# An antibody Fv against the putative sulfur carrier protein AF_0552

The starting design was an antibody Fv directed at AF_0552, a putative sulfur carrier protein from Archaeoglobus.

Target sequence: MAIKVRLPASINQGDLEIDAEKLTVNQLIALLSQITGKDLEKILKRDGELSPFISIFVNGRNVRYAEGLETEVRSGDEVSIVPTVAGG

Starting design: VH: EVQLVQSGAEVKKPGESLKISCKGSGYTFTNSLIGWVRQMPGKGLEWMGYIYVRSSKTRYSEKFKVQVTISADKSISTAYLQWSSLKASDTAMYYCARADLGDPNGGPYDVWGQGTLVTVSS VL: DIVMTQTPLSLSVTPGQPASISCRSSQSLLDELGITALHWYLQKPGQSPQLLIYEVSNRASGVPDRFSGSGSGTDFTLKISRVEAEDVGVYYCMQENPSPDTFGQGTKVEIK

Numbering is sequential along each chain and follows no antibody scheme. All structures and outcomes described here were computed, and none was tested by experiment.

Heavy-chain CDR-H2 lay against the target's charged R46–E49 loop, while CDR-H1 and CDR-H3 reached the helical target residues R64 and Y65. Light-chain CDR-L1 covered a hydrophobic surface formed by target I11, I43, F53 and I54, and CDR-L3 met target R46 and F53. Light-chain Y54 and E55 rested on target V85. Each round mutated the incumbent, the best design up to that point.

## 1. Light-chain L33T

Light-chain L33, in CDR-L1, nestled among target I11, I43 and I54. Threonine was predicted to be deleterious, and the starting design remained the incumbent. The new residue made a backbone hydrogen bond to target S10 but gave up the isoleucine cluster, which a short, polar side chain probably could not cover.

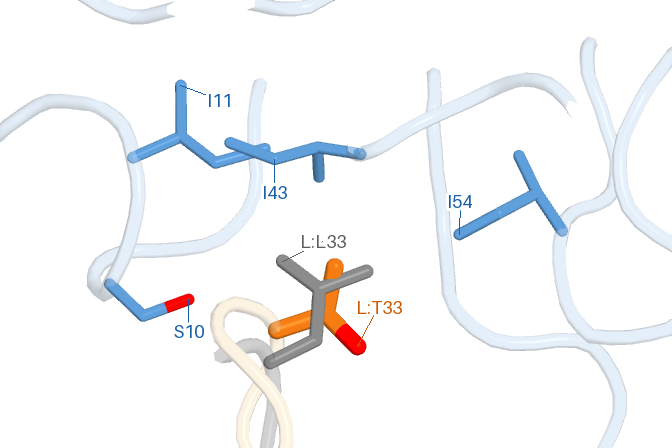
Light-chain L33T beside target S10, I11, I43 and I54, with the old side chain gray, the new one orange and target residues blue. Each close-up shows one of several predicted models, with close polar atoms joined by dashes; the text counts only contacts that most of the models share.

## 2. Heavy-chain Y52W

Heavy-chain Y52, in CDR-H2, lay against target D47 and E49 and hydrogen-bonded to D47 and the R46 backbone. The modelled interaction got stronger, and the mutant became the incumbent. Tryptophan kept a hydrogen bond to D47 and extended the packing to target R46 and P52, while light-chain E96 gained a salt bridge to R46. The broader indole apparently covered more of the loop while still offering a donor.

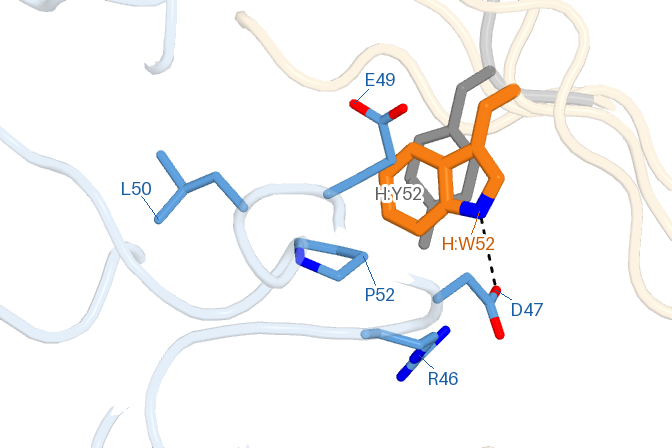
Heavy-chain Y52W with target R46, D47, E49 and P52.

## 3. Heavy-chain R59V / light-chain N58M

Heavy-chain R59, in CDR-H2, formed a salt bridge with target D47, and light-chain N58, in CDR-L2, grazed target V85. The pair was predicted to be neutral and was not kept. Valine still touched D47, and methionine only brushed target A86. The R59 salt bridge disappeared, as did that between heavy-chain K57 and target E49. Added contacts from heavy-chain N31 and Y50 may have compensated.

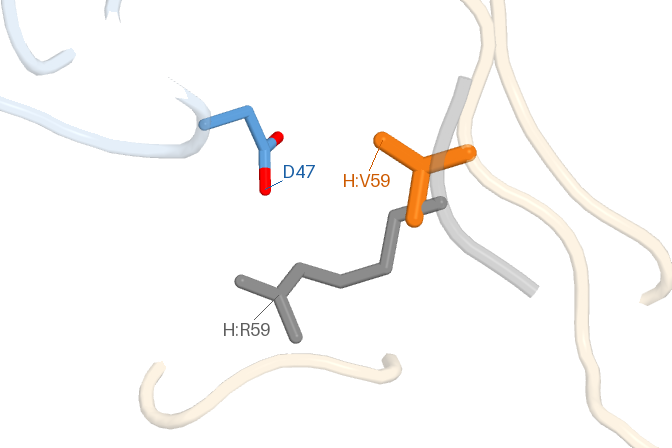
Heavy-chain R59V next to target D47.

## 4. Light-chain L33V/A37L

In the incumbent, light-chain L33 contacted target P8, I11, I43 and I54, and its CDR-L1 neighbor A37 sat against target F53. The mutations were predicted to be strongly deleterious and were discarded. No reliable placement of the Fv emerged, so contacts cannot explain the result. Valine may have been too short, or leucine too bulky beside F53.

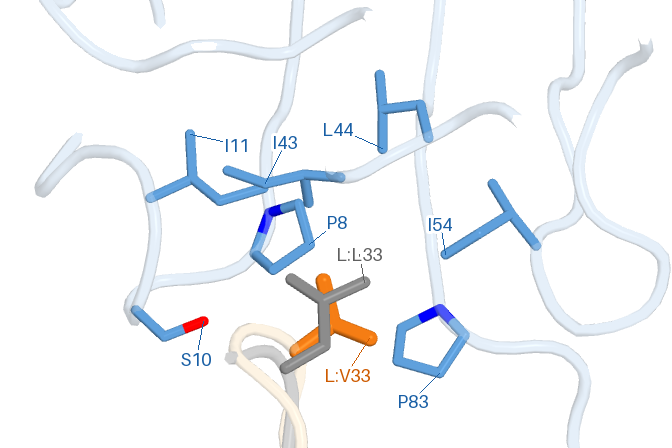
Light-chain L33V among target P8, I11, I43 and I54.

## 5. Heavy-chain Y50F/R54N

Within CDR-H2, heavy-chain Y50 hydrogen-bonded to target D47, while R54 only skimmed target R64. The modelled interaction became much weaker, and the incumbent stood. Phenylalanine leaned on target R46 without bonding to D47, and asparagine found no steady partner. The salt bridge to R46 passed from light-chain E96 to D101. Loss of the tyrosine hydroxyl is a plausible cause, although R54N may have contributed.

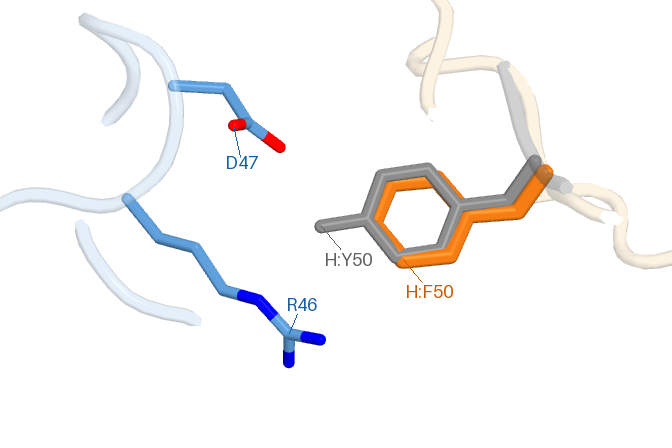
Heavy-chain Y50F with target R46 and D47.

## 6. Heavy-chain Y50Q/W52H

Heavy-chain Y50 and W52 each hydrogen-bonded to target D47, and W52 also spread across target R46, E49 and P52. Replacing them was predicted to be strongly deleterious, so both stayed. The complex could not be modelled with confidence. Glutamine and histidine can donate hydrogen bonds, but perhaps lacked the reach and surface of the larger aromatics.

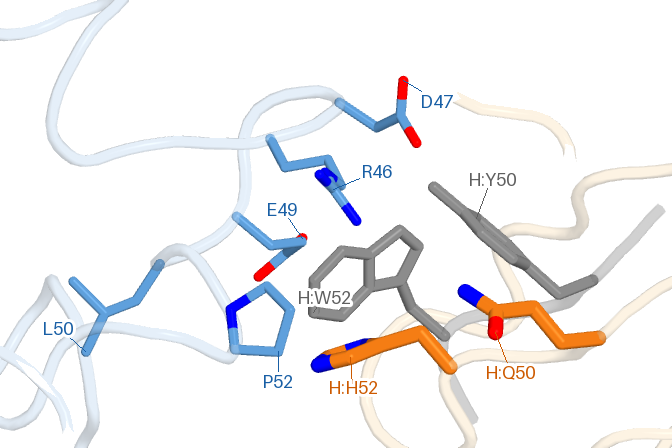
Heavy-chain Y50Q/W52H with target R46, D47, E49 and P52.

## 7. Light-chain E96Q/S99T

In CDR-L3, light-chain E96 held target R46 by a salt bridge and a backbone hydrogen bond and lay against target F53. Light-chain S99 scarcely reached R46. The pair was predicted to be beneficial and was carried forward.

Glutamine preserved the backbone bond and the F53 contact without the charge, and threonine remained marginal. Elsewhere, heavy-chain N31 and R54 regained contacts with target R64, and the backbone bond from heavy-chain G102 moved from target Y65 to N62. The local contacts do not explain the gain, which may reflect better seating of the whole Fv.

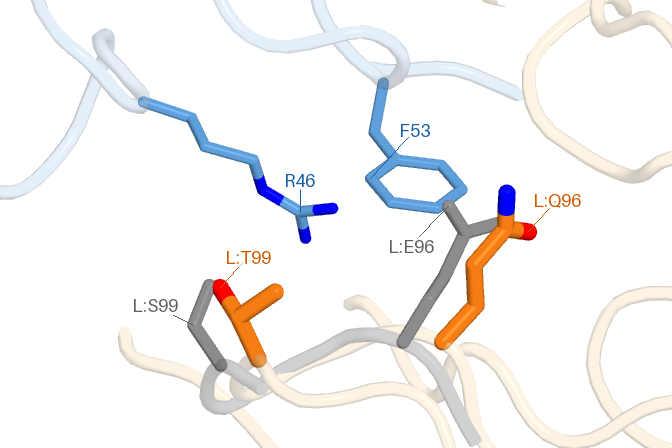
Light-chain E96Q/S99T beside target R46 and F53.

## 8. Heavy-chain K57Q / light-chain Q96I

Heavy-chain K57, in CDR-H2, paired with target E49 and hydrogen-bonded to the target backbone at D47. Light-chain Q96 engaged target R46 and F53. The modelled interaction weakened sharply, leaving the incumbent in place. With no dependable structure, the cost of removing the lysine's charge could not be separated from that of putting a branched side chain near F53.

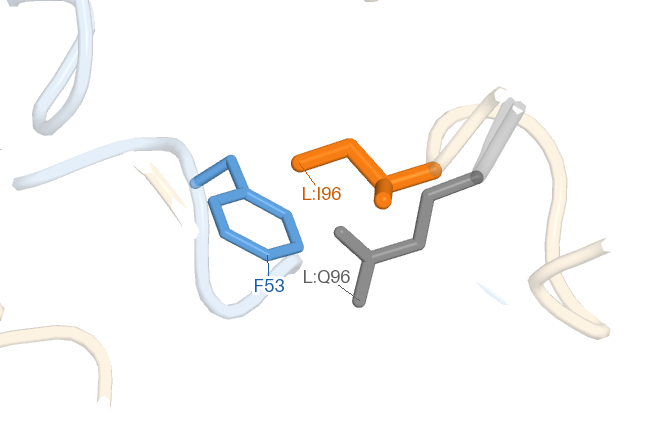
Light-chain Q96I next to target F53.

## 9. Heavy-chain N31V / light-chain D101E

Heavy-chain N31, in CDR-H1, touched target R64 and hydrogen-bonded to its backbone. Light-chain D101, in CDR-L3, lay at the fringe of target R46. The modelled interaction strengthened, and both mutations entered the incumbent.

Valine packed against target R64 and Y65, and glutamate formed a salt bridge with R46. Light-chain N97 and T99 also settled onto target F53 and R46, respectively. A nonpolar surface beside Y65 and a longer reach toward R46 could each have helped, but neither was tested alone.

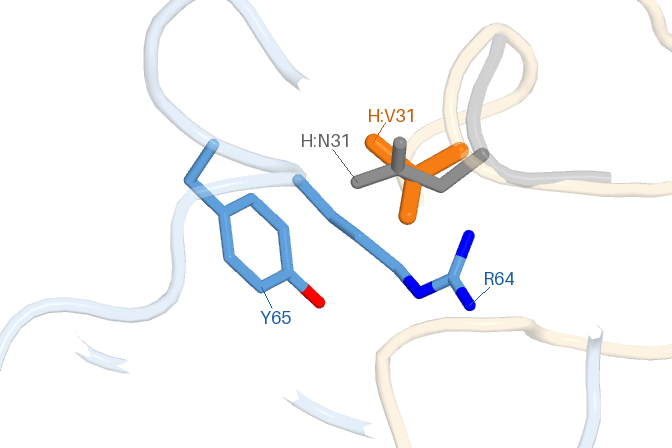
Heavy-chain N31V with target R64 and Y65.

## 10. Heavy-chain S55R/R59Y

Heavy-chain S55, in CDR-H2, hydrogen-bonded to target E49, and heavy-chain R59 paired with target D47. This combination was predicted to be strongly deleterious and was dropped. The new arginine made a salt bridge with E49, and tyrosine bonded to D47 and touched target R46. However, heavy-chain W52 lost its hold on R46 and D47, suggesting that bulkier neighbors had gained their contacts at its expense.

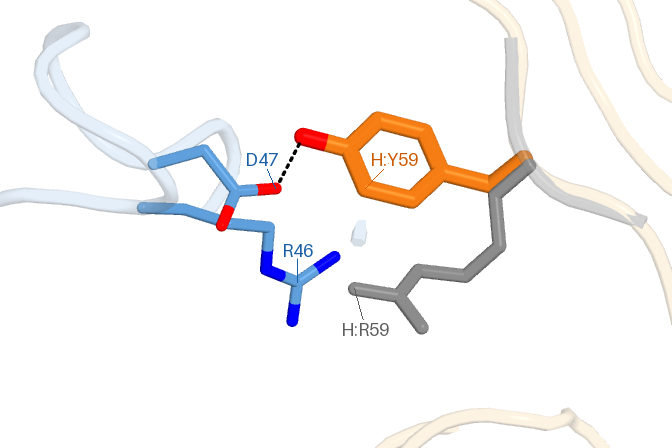
Heavy-chain R59Y near target R46 and D47, with the old binder superimposed on the new pose.

## 11. Heavy-chain T28W / light-chain N97F

Heavy-chain T28, in CDR-H1, rested on target Y65. Light-chain N97, in CDR-L3, hydrogen-bonded to target R46 and contacted F53. The modelled interaction got weaker, and neither mutation was retained. Tryptophan still met Y65, but phenylalanine hardly engaged R46 or F53. Losing the asparagine's contacts may have outweighed new light-chain contacts with target P83 and T84.

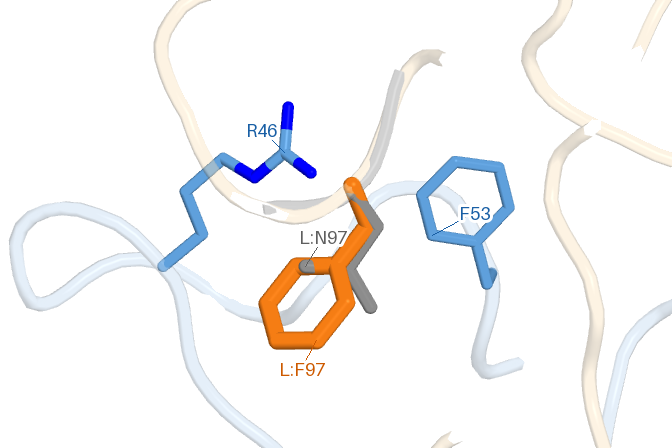
Light-chain N97F with target R46 and F53.

## 12. Heavy-chain L101N / light-chain N97S

Heavy-chain L101, in CDR-H3, packed against target P52 and R64 and made a backbone hydrogen bond to R64. Light-chain N97 touched target R46 and F53. The predicted effect was strongly deleterious, and the incumbent was unchanged. The new asparagine merely grazed target Y65, while serine kept the R46 bond but left F53. Lost packing at either site, or both, probably contributed.

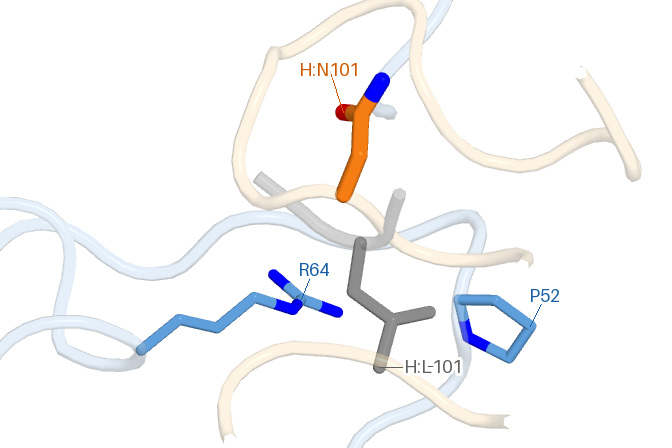
Heavy-chain L101N beside target P52 and R64.

## 13. Heavy-chain W52N

Heavy-chain W52 covered target R46, D47, E49 and P52 and hydrogen-bonded to D47. With asparagine the modelled interaction became far weaker, so tryptophan stayed. The small amide engaged only E49, and the Fv shifted. Heavy-chain K57 lost its salt bridge, and light-chain E55 and T99 lost their packing on target V85 and R46. This single mutation suggested that the indole helped position both chains.

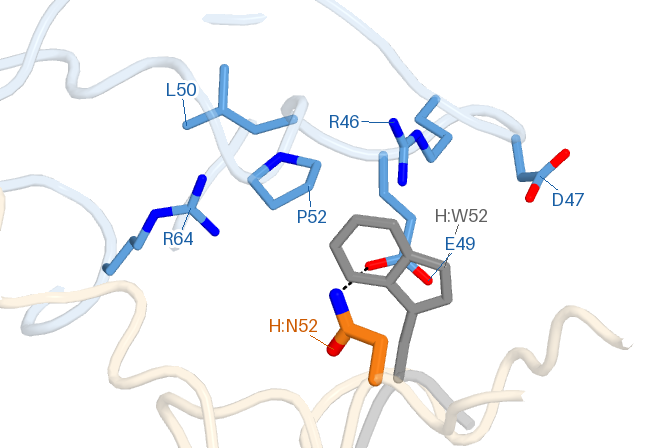
Heavy-chain W52N with target R46, D47, E49 and P52.

## 14. Heavy-chain L101G / light-chain L33F

Heavy-chain L101 lay on target P52 and R64, and light-chain L33 on target I11, I43 and I54. Exchanging these leucines was predicted to be strongly deleterious, and the variant was set aside. Phenylalanine additionally reached target P8, L44 and P83, but glycine let go of P52 and R64. Light-chain I35 and Y54 also lost their packing on target F53 and V85. The missing heavy-chain leucine is a likely cause, although the phenylalanine may have displaced its neighbors.

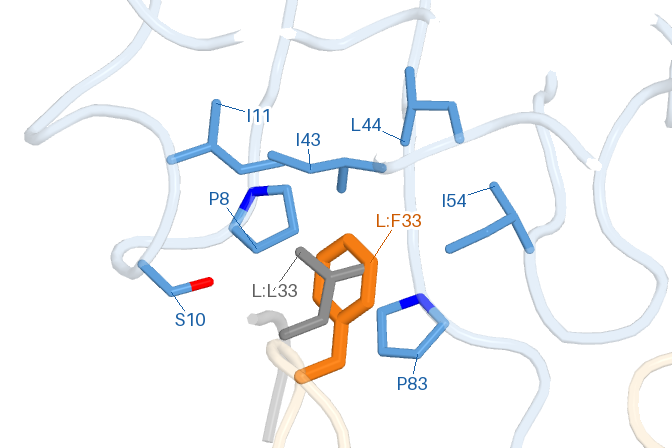
Light-chain L33F among target P8, I11, I43, L44, I54 and P83.

## 15. Heavy-chain Y50L / light-chain Y54R

Heavy-chain Y50 hydrogen-bonded to target D47, and light-chain Y54, a framework residue, leaned on target V85. The modelled interaction weakened, and the incumbent held. Leucine scarcely met D47, while arginine bonded to the V85 backbone. Despite some new contacts elsewhere, the salt bridge from light-chain E101 to target R46 was lost. As in round 5, removing the Y50 hydroxyl may have been part of the cost.

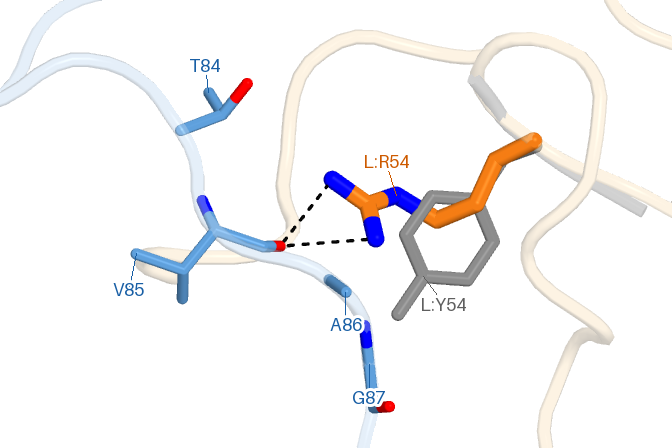
Light-chain Y54R alongside target T84, V85, A86 and G87.

## 16. Heavy-chain R59N

Heavy-chain R59 lay against target D47 and formed a salt bridge with it. Asparagine was predicted to be neutral, and the incumbent kept arginine. The amide maintained the packing and supplied a hydrogen bond to D47. Together with round 3, this suggested that the position did not require a positive charge.

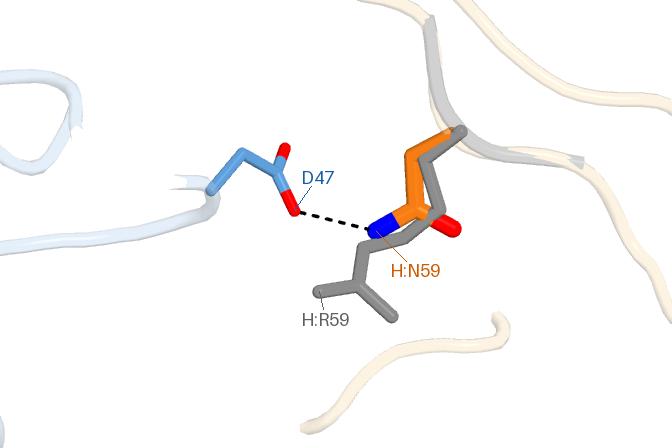
Heavy-chain R59N next to target D47.

## 17. Heavy-chain S55Y/R59H

Heavy-chain S55 and R59 made polar contacts with target E49 and D47, respectively. The modelled interaction became much weaker, and the pair was rejected. No trustworthy arrangement of the complex was found. Since position 59 had tolerated valine and asparagine, bulk at position 55 is the likelier culprit, here and in round 10, though it was never isolated.

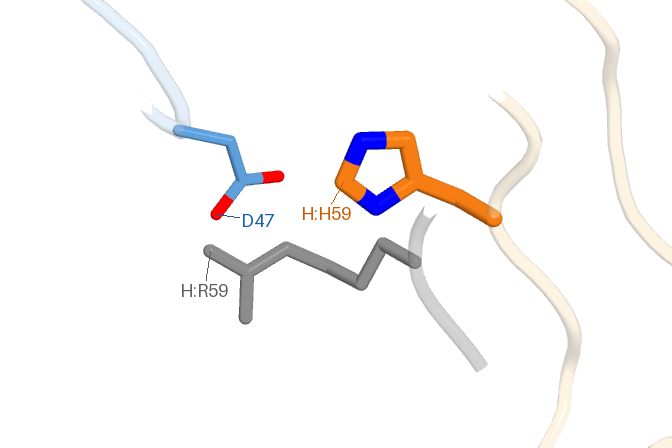
Heavy-chain R59H with target D47.

## 18. Heavy-chain W52R/L101V

Heavy-chain W52 spanned the target's R46–E49 loop and shared target P52 with heavy-chain L101, which also held target R64. The mutations were predicted to be strongly deleterious and were not adopted. The Fv's position was too uncertain to assign contacts. Arginine might seem suited to target D47 and E49, but it probably could not replace the indole's broad face, and valine may have fallen short of P52.

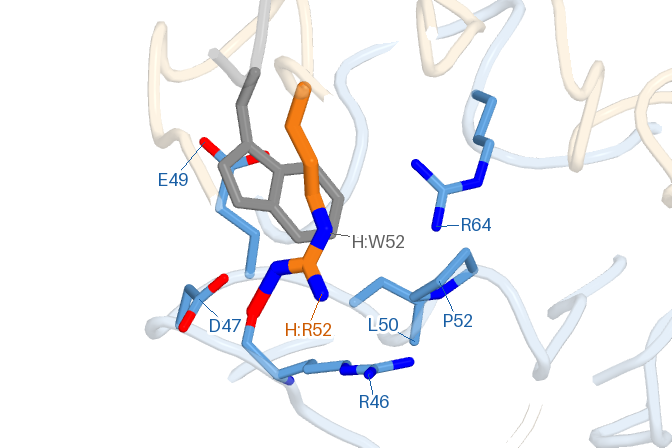
Heavy-chain W52R with target R46, D47, E49, P52 and R64.

## The final design and what the target favors

The best design was the incumbent from round 9, carrying heavy-chain N31V/Y52W and light-chain E96Q/S99T/D101E. Its interface was modelled with confidence and was predicted to be far better than that of the starting design.

Final design: VH: EVQLVQSGAEVKKPGESLKISCKGSGYTFTVSLIGWVRQMPGKGLEWMGYIWVRSSKTRYSEKFKVQVTISADKSISTAYLQWSSLKASDTAMYYCARADLGDPNGGPYDVWGQGTLVTVSS VL: DIVMTQTPLSLSVTPGQPASISCRSSQSLLDELGITALHWYLQKPGQSPQLLIYEVSNRASGVPDRFSGSGSGTDFTLKISRVEAEDVGVYYCMQQNPTPETFGQGTKVEIK

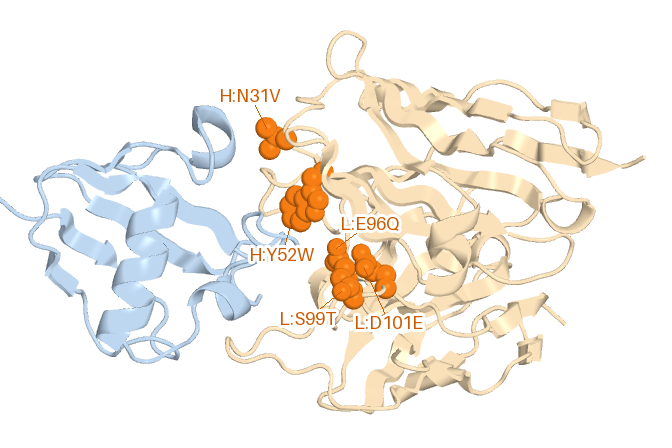
The whole final complex, with the target pale blue, the binder pale orange and side chains that differ from the start as orange spheres.

At the target's R46–E49 loop, the predictions favored a broad aromatic donor, tryptophan, at heavy-chain position 52. At the target's isoleucine cluster they favored leucine over threonine at light-chain position 33. Single mutations supported both preferences and also indicated that heavy-chain position 59 could do without its charge.

The remaining preferences came from paired mutations and are less certain. In the heavy chain, the predictions favored the hydroxyl-bearing Y50 toward target D47, the small S55 and cationic K57 toward target E49, and the aliphatic V31 and L101 around target P52, R64 and Y65. In the light chain, they favored the neutral, polar Q96, N97 and T99 around target R46 and F53, with the acidic E101 reaching R46.

The changes to avoid, by these predictions, were replacing heavy-chain Y50 or W52, shortening heavy-chain L101 or light-chain L33, and adding bulk at heavy-chain S55 or light-chain A37 and N97.